# An antibody against a Marinomonas plasmid stabilization protein

A tyrosine on a target helix lies at the heart of this site, with a stretch of β-strand nearby. The target is a plasmid stabilization system protein from Marinomonas, possibly one domain of it, and the binder is an antibody Fv. All structures here are computed, and changes in binding reflect a model's assessment of each mutant's interface rather than any measurement.

Target: MGSTAYGAECSDKKSMEVADEYSQALMNGEVFKRAKVLKRHHPSKRKEVASYIKAGDLYYTIYTLVSNDCVAHMIKRTKGRY

Starting design: VH: QVQLVQSGAEVKKPGSSVKVSCKASGGPFYSYNISWVRQAPGQGLEWMGWINVAAGKTNYAQKFQGRVIITADESSNTAYMELNSLKSEDTAVYYCAKDDLSLSADTGGQLDSFLDIWGQGTMVTVSS VL: DIVLTQTPLSLPVSLGDQASISCRSSQSLLHSNGNTYLHWYLQKPGQSPKLLIYKVSNRYSGVPDRFSGSGSGTDFTLKISRVEAEDLGVYFCSQQDYRTPHTFGAGTKLELK

The two are predicted to dock like this:
């Protein structure tokens, strides 16, 4: 049980940064609210992160899964809201 | 398990249009980047364009600009490729393929993109 | 557009042989972030293409370790250490980085002697 080798976990700060970078690139948008770590998975050390993105006139929440080596991909998003 | 299932084969006359569907299952369709790639008989693969479903953004290969329309319907988890003004040279198998875009830290915002799941292909035959 | 040139176009082998397929790009595929967005696909007879290798050397899930990719800049190689019957088909290299038009090599047909 337990984590992989030392340095195998992506910190909360880095996870939020990579999630925001991912979400901005995906939506061609800008962050309008600070990201939040919603869930921490064990033993994989993956994190679910909410990013808050304005794209055009709409506001989205993008939920990403961030791996222990700081790789983000989307798991879901909200519909755009004005 | 993610699957992409395409509509059936079509026989078309020159000058007409075709619209091929690609239904996704087993994963979050709105997170996909869907590419369309065709293969003429005995030939290689030719990329036509993609749609970023989440953003509703398209990108078309220059060769097909003005003739191809790629769309997505989130409510049915289905992407579409419409090719207009068909010529005999458009006879090919048309594939849809997806990637789950991802981003690694320290890439300068560069999304990874590679086509990991492909549909079964749709044969479109254009003949007089 | 970036042109990918594959050699050979046809590669006859016996089962158990080593096989090597080359892909050369008309310009460097090295991105400023240090990654290289060059991928390999296999299309078996009558089937859709399947991803084998992404970003030069990373084997996709379920791909046997007899497949390896290498290279940098403009020169890339796919190697099969011991060819099996299920490996027969057409191999395509591709450059895909989301932003530029995707391109494919013309393919290399791996076939029995």
């Amino acid at each position: 049980m337990g984590s992989t080798a030392y340095g195998a976990e992506c910190s909360d700060k880095k996870s939020m940064e990579v999630a925001d970078e991912y979400s901005q690139a995906l939506m061609n948008g800008e962050v309008f609210k600070r990201a939040k770590v919603l869930k921490r998975h064990h033993p994989s050390k993956r994190k679910e992160v909410a990013s808050y993105i304005k794209a055009g006139d709409l506001y989205y929440t993008i939920y990403t899964l961030v791996s222990n080596d700081c790789v983000a991909h989307m798991i879901k998003r909200t519909k755009g809201r004005y | 398990q993610v699957q992409l299932v395409q509509s059936g084969a079509e026989v078309k006359k020159p000058g007409s249009s075709v619209k091929v569907s690609c239904k996704a299952s087993g994963g979050p369709f709105y997170s996909y980047n869907i590419s369309w790639v065709r293969q003429a008989p005995g030939q290689g693969l030719e990329w036509m364009g993609w749609i970023n479903v989440a953003a509703g953004k398209t990108n078309y290969a220059q060769k097909f600009q003005g003739r191809v329309i790629i769309t997505a319907d989130e409510s049915s988890n289905t992407a579409y490729m419409e090719l207009n003004s068909l010529k005999s040279e458009d006879t090919a198998v048309y594939y849809c393929a997806k990637d789950d875009l991802s981003l690694s830290a320290d890439t300068g915002g560069q999304l990874d993109s590679f086509l990991d799941i492909w549909g079964q292909g749709t044969m479109v035959t254009v003949s007089s | 557009d970036i042109v990918l040139t594959q050699t050979p176009l046809s590669l006859p082998v016996s089962l158990g042989d080593q096989a090597s397929i080359s892909c050369r790009s008309s310009q460097s595929l090295l991105h400023s972030n240090g990654n290289t967005y060059l991928h390999w696909y296999l299309q078996k007879p009558g089937q859709s293409p399947k991803l084998l290798i992404y970003k030069v050397s990373n084997r996709y899930s379920g791909v046997p370790d007899r497949f390896s990719g290498s290279g940098s800049g403009t020169d890339f190689t796919l190697k099969i250490s011991r060819v099996e019957a299920e490996d027969l088909g057409v191999y395509f290299c591709s450059q895909q980085d989301y932003r530029t038009p995707h391109t494919f090599g013309a393919g290399t047909k791996l076939e029995l002697k």

Numbering runs sequentially along each chain, without an antibody scheme. Each mutant is made from, and compared with, the best design so far, called the working design.

## CDR-H3 and the neighbouring loops

Problem: How does heavy-chain Y30K/L101M/L103F fare?

Solution: Predicted affinity falls steeply. Before the swaps, heavy-chain Y30 rests against target K76 and R77, the L101 backbone hydrogen-bonds to target Y22, and L103 lies on target E21 and Y22 while pairing backbones with target A72. The mutant cannot be placed reliably. A lysine facing basic residues or a bulky phenylalanine could be responsible, but the swaps cannot be separated.

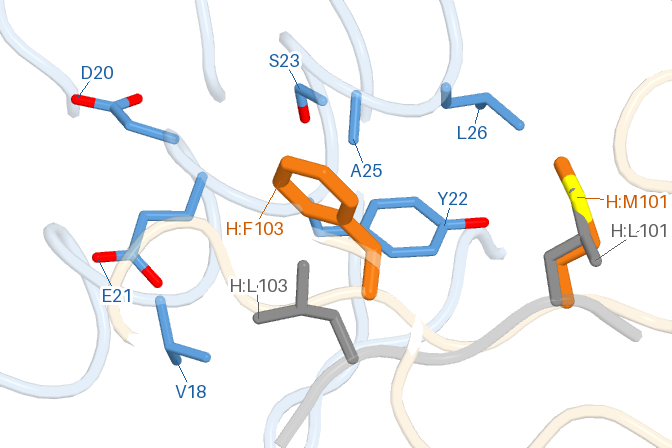
Heavy-chain L103F and L101M overlaid on the earlier pose near target E21, Y22 and A25, with old side chains gray, new ones orange and the target blue. Only one of the repeated predictions is pictured each time, with dashes for its possible hydrogen bonds; the text goes by what most predictions agree on, which may be fewer bonds.

Problem: What happens with heavy-chain N52A/S102T/L111F?

Solution: The mutant ranks far lower and has no dependable binding mode. Alanine lacks the amide with which heavy-chain N52 hydrogen-bonds to the target L26 backbone. Phenylalanine may crowd target Y22 and A25, where heavy-chain L111 sits, while S102 only grazes the target. No swap can be singled out.

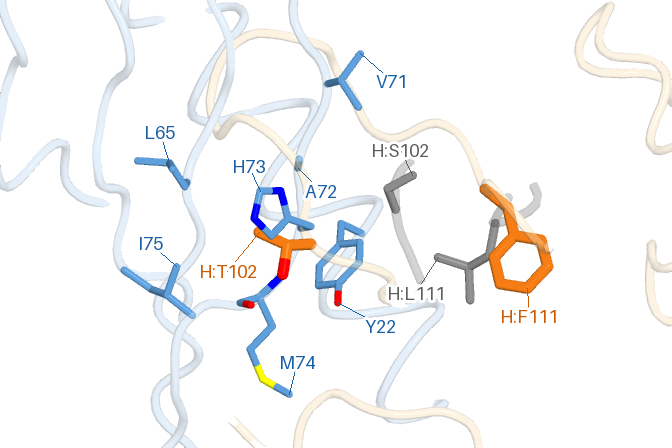
Heavy-chain L111F and S102T overlaid on the earlier pose near target Y22, A72 and H73.

Problem: What does heavy-chain S31W/S102D/L103I do?

Solution: Computed binding goes down sharply, and the pose becomes uncertain. Tryptophan demands much more room than heavy-chain S31 occupies against target M74. Aspartate brings a charge near the target strand, and isoleucine branches close to the backbone that pairs with target A72. Any of these might contribute.

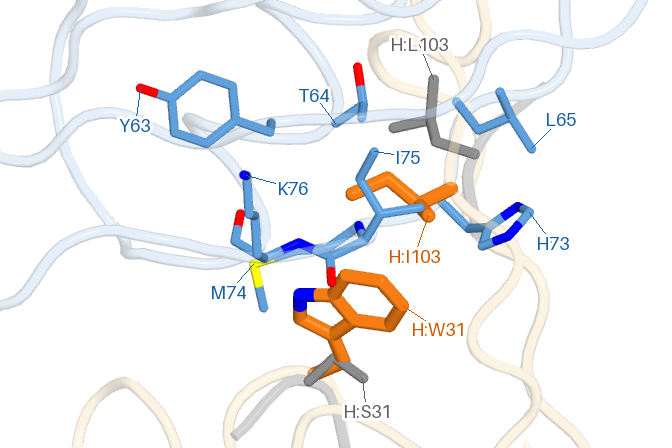
Heavy-chain L103I and S31W overlaid on the earlier pose near target H73, M74 and K76.

Problem: How does heavy-chain L111Y compare on its own?

Solution: It is expected to be a weaker binder. The leucine nestles against target Y22 and A25, whereas the tyrosine meets target G80 and Y82 in a different pose. This suggests that the original spot suits a compact aliphatic group better than a large ring.

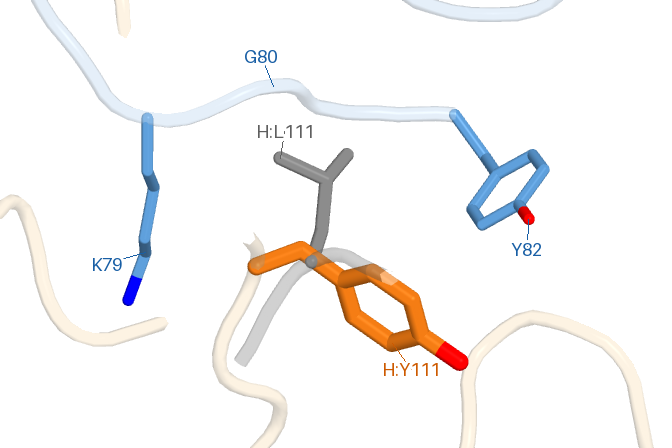
Heavy-chain L111Y near target K79, G80 and Y82, with the old binder overlaid on the new pose.

Problem: What follows from heavy-chain A105M?

Solution: The swap is predicted to be deleterious. Alanine forms a backbone-to-backbone hydrogen bond with target C70. Methionine leans on target K14 and C70, but that bond is gone. The longer side chain probably pushes the loop out of its pairing with the strand.

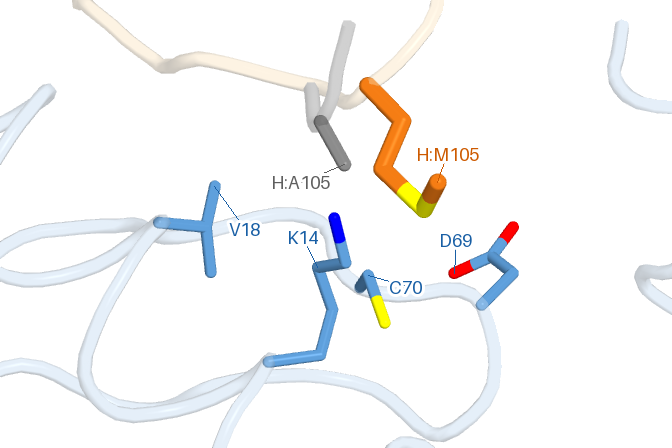
Heavy-chain A105M beside target K14, V18 and C70.

## Around CDR-H1 and CDR-H2

Problem: What is the effect of heavy-chain A54S?

Solution: Predicted affinity drops dramatically. The alanine touches target L26, and its backbone hydrogen-bonds to target R77. With serine, no convincing complex emerges. A hydroxyl pressed against leucine may lose its water without finding a partner, which could explain how so small a change matters so much.

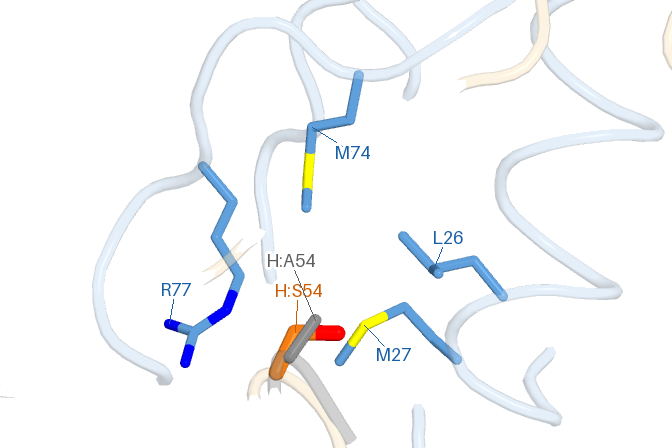
Heavy-chain A54S overlaid on the earlier pose near target L26, M27 and R77.

Problem: Where does heavy-chain P28N/S104G rank?

Solution: It ranks lower. Heavy-chain P28 only brushes target I75, while asparagine hydrogen-bonds to that residue's backbone. Heavy-chain position 104 stays in slight contact with target V18, C70 and V71, and heavy-chain S102 now rests on target H73. These gains do not explain the decline, though glycine may loosen CDR-H3.

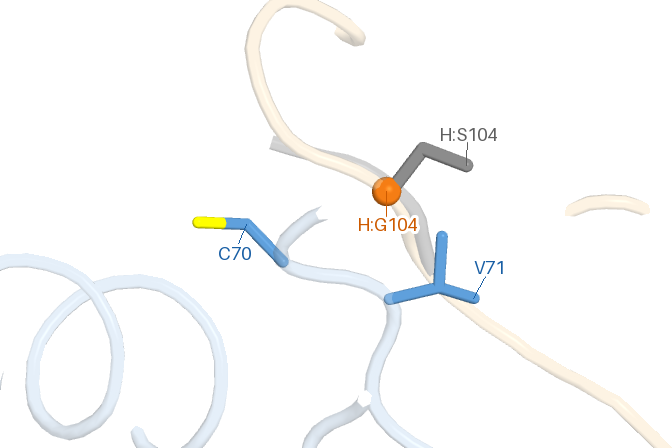
Heavy-chain S104G beside target C70 and V71.

Problem: What does heavy-chain Y30S/K57R bring?

Solution: This is expected to be a much weaker binder, and its position on the target is unresolved. Serine removes the ring that lies against target K76 and R77, while heavy-chain K57 has no stable contact to lose. The missing ring is the likelier cause, though the pair cannot establish that.

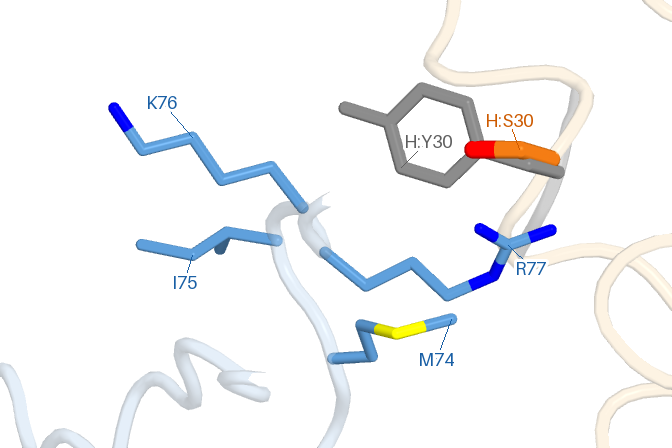
Heavy-chain Y30S overlaid on the earlier pose near target M74, K76 and R77.

Problem: What about heavy-chain P28I/K57R together with light-chain R99G?

Solution: Predicted affinity rises, and this mutant becomes the working design. Heavy-chain I28 settles against target I75, a hydrophobic match that proline hardly makes. Heavy-chain R57 reaches target N28, whereas the lysine has no lasting partner. Light-chain position 99 makes no consistent contact before or after. The new contacts plausibly help, but the credit belongs to the trio.

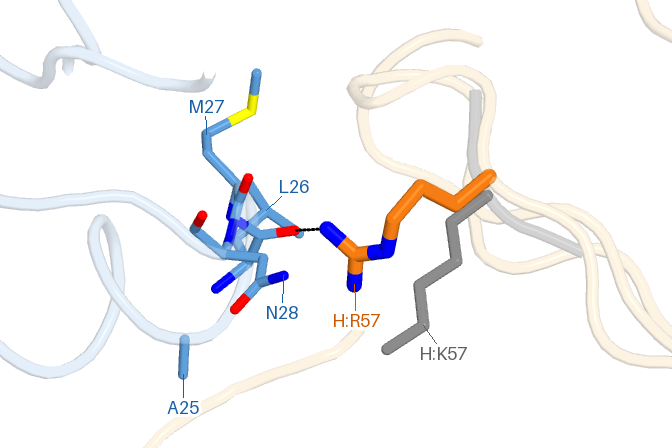
Heavy-chain K57R beside target A25, L26, M27 and N28.

Problem: How does heavy-chain Y30S fare alone?

Solution: Computed binding goes down steeply. In the working design the tyrosine spans target M74, K76 and R77, and without it the mutant finds no trustworthy pose. An aromatic ring can lie along such long side chains, which serine is too short to cover. In this background, the design appears to depend on that support.

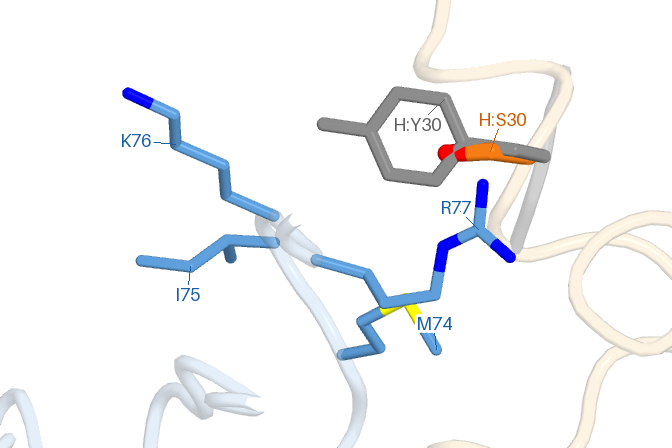
Heavy-chain Y30S overlaid on the earlier pose beside target M74, I75, K76 and R77.

## CDR-H3 between helix and strand

Problem: What does heavy-chain L103M change?

Solution: The mutant ranks higher and becomes the working design. Methionine keeps the leucine's contacts with target E21 and Y22 and its backbone pairing with target A72. Nearby, heavy-chain A105 gains contact with target K14 and V18. The flexible, unbranched side chain may let the whole loop sit closer to the helix.

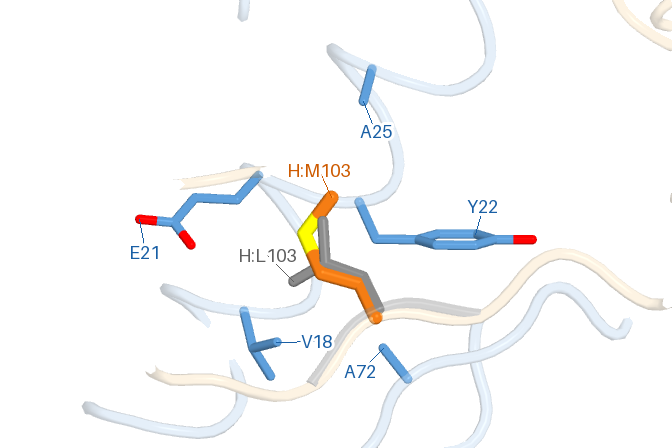
Heavy-chain L103M among target V18, E21, Y22 and A72.

Problem: What comes of heavy-chain D99A/T107S?

Solution: The pair is predicted to be beneficial and is carried into the working design. Neither position holds a steady contact with the target, before or after, so contacts offer no explanation. An indirect effect on the shape of CDR-H3 is possible.

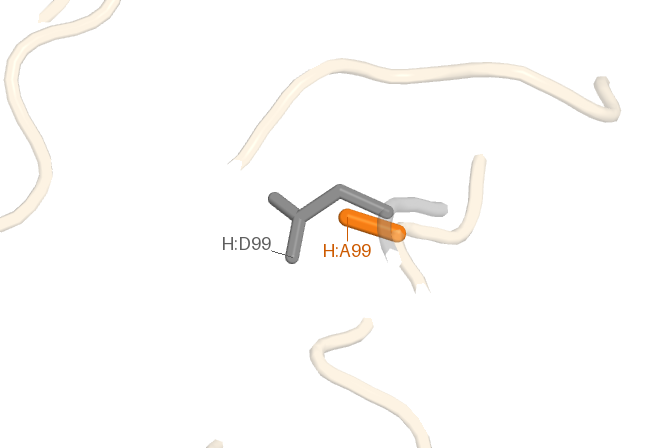
Heavy-chain D99A, with no target residue close enough to be drawn.

Problem: How does heavy-chain D100L/S102T compare?

Solution: Computed binding is essentially unchanged, so the working design stays. Leucine reaches target H73, which the aspartate does not engage. Threonine, like serine, only skims target Y22, V71, A72 and H73. An added contact need not improve the prediction.

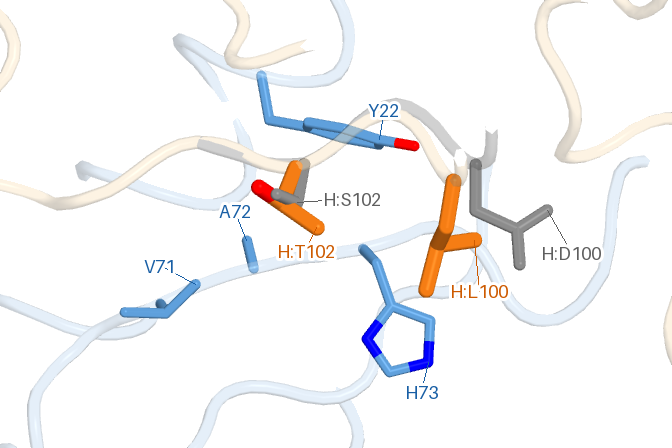
Heavy-chain S102T and D100L near target Y22, V71, A72 and H73.

Problem: And heavy-chain S102T with light-chain D97L?

Solution: The combination is predicted to be neutral and is not kept. Threonine again makes only glancing contact, and light-chain position 97 has no stable target partner in either form. Heavy-chain position 102 seems to tolerate either small hydroxyl residue in this background.

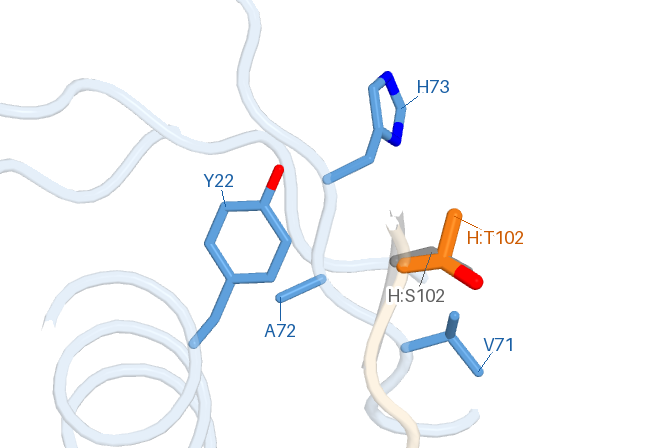
Heavy-chain S102T beside target Y22, V71, A72 and H73.

## The contacts with target M27 and R77

Problem: What happens with heavy-chain Y30S/A55S?

Solution: It ranks about level, leaving the working design in place. Heavy-chain Y30 by now covers target M74, K76 and R77 and hydrogen-bonds to the R77 backbone, whereas serine merely brushes M74. Heavy-chain S55 keeps the alanine's contact with target M27. The contacts do not explain why losing the ring is now tolerated. The adopted CDR-H3 swaps may hold the pose better, or A55S may compensate.

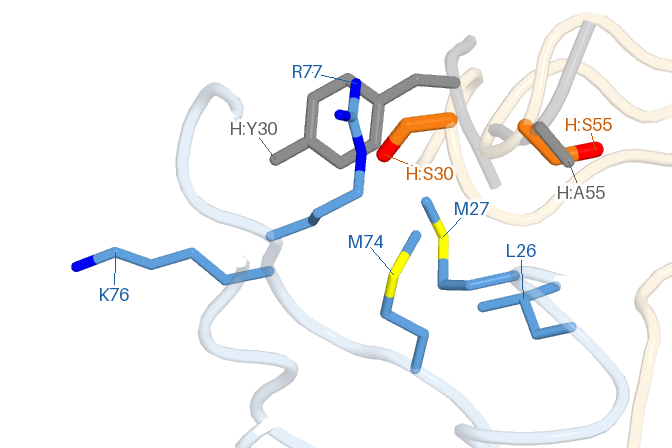
Heavy-chain Y30S and A55S near target M27, M74, K76 and R77.

## What the target wants

The best design overall carries heavy-chain P28I/K57R/D99A/L103M/T107S and light-chain R99G. It ranks far higher than the start, with a confidently predicted interface.

Final design: VH: QVQLVQSGAEVKKPGSSVKVSCKASGGIFYSYNISWVRQAPGQGLEWMGWINVAAGRTNYAQKFQGRVIITADESSNTAYMELNSLKSEDTAVYYCAKADLSMSADSGGQLDSFLDIWGQGTMVTVSS VL: DIVLTQTPLSLPVSLGDQASISCRSSQSLLHSNGNTYLHWYLQKPGQSPKLLIYKVSNRYSGVPDRFSGSGSGTDFTLKISRVEAEDLGVYFCSQQDYGTPHTFGAGTKLELK

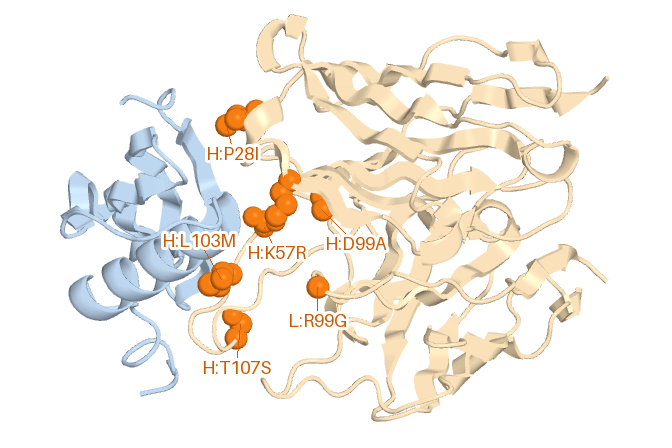
The final complex, with the target pale blue, the binder pale orange and side chains that differ from the start as orange spheres.

The predictions favor an interface carried by the heavy chain, with CDR-H3 pairing its backbone to target C70 and A72. Around target Y22 they favor aliphatic side chains: heavy-chain L101, flexible M103 and L111. Heavy-chain A105 is best left small beside target K14 and V18.

In CDR-H2, the favored design keeps alanine at 54 against target L26, while N52 and R57 hydrogen-bond to the backbones of target L26 and A25. Along the strand, hydrophobic heavy-chain I28 meets target I75, and framework E74 forms a salt bridge with target R77. Aromatic heavy-chain Y30 remains the safer choice over target M74, K76 and R77, although one later mutant manages without it.

The predictions argue against a hydroxyl at heavy-chain 54, a long side chain at 105 and a large ring at 111, and above all against added bulk that displaces the loop's backbone pairing with the target.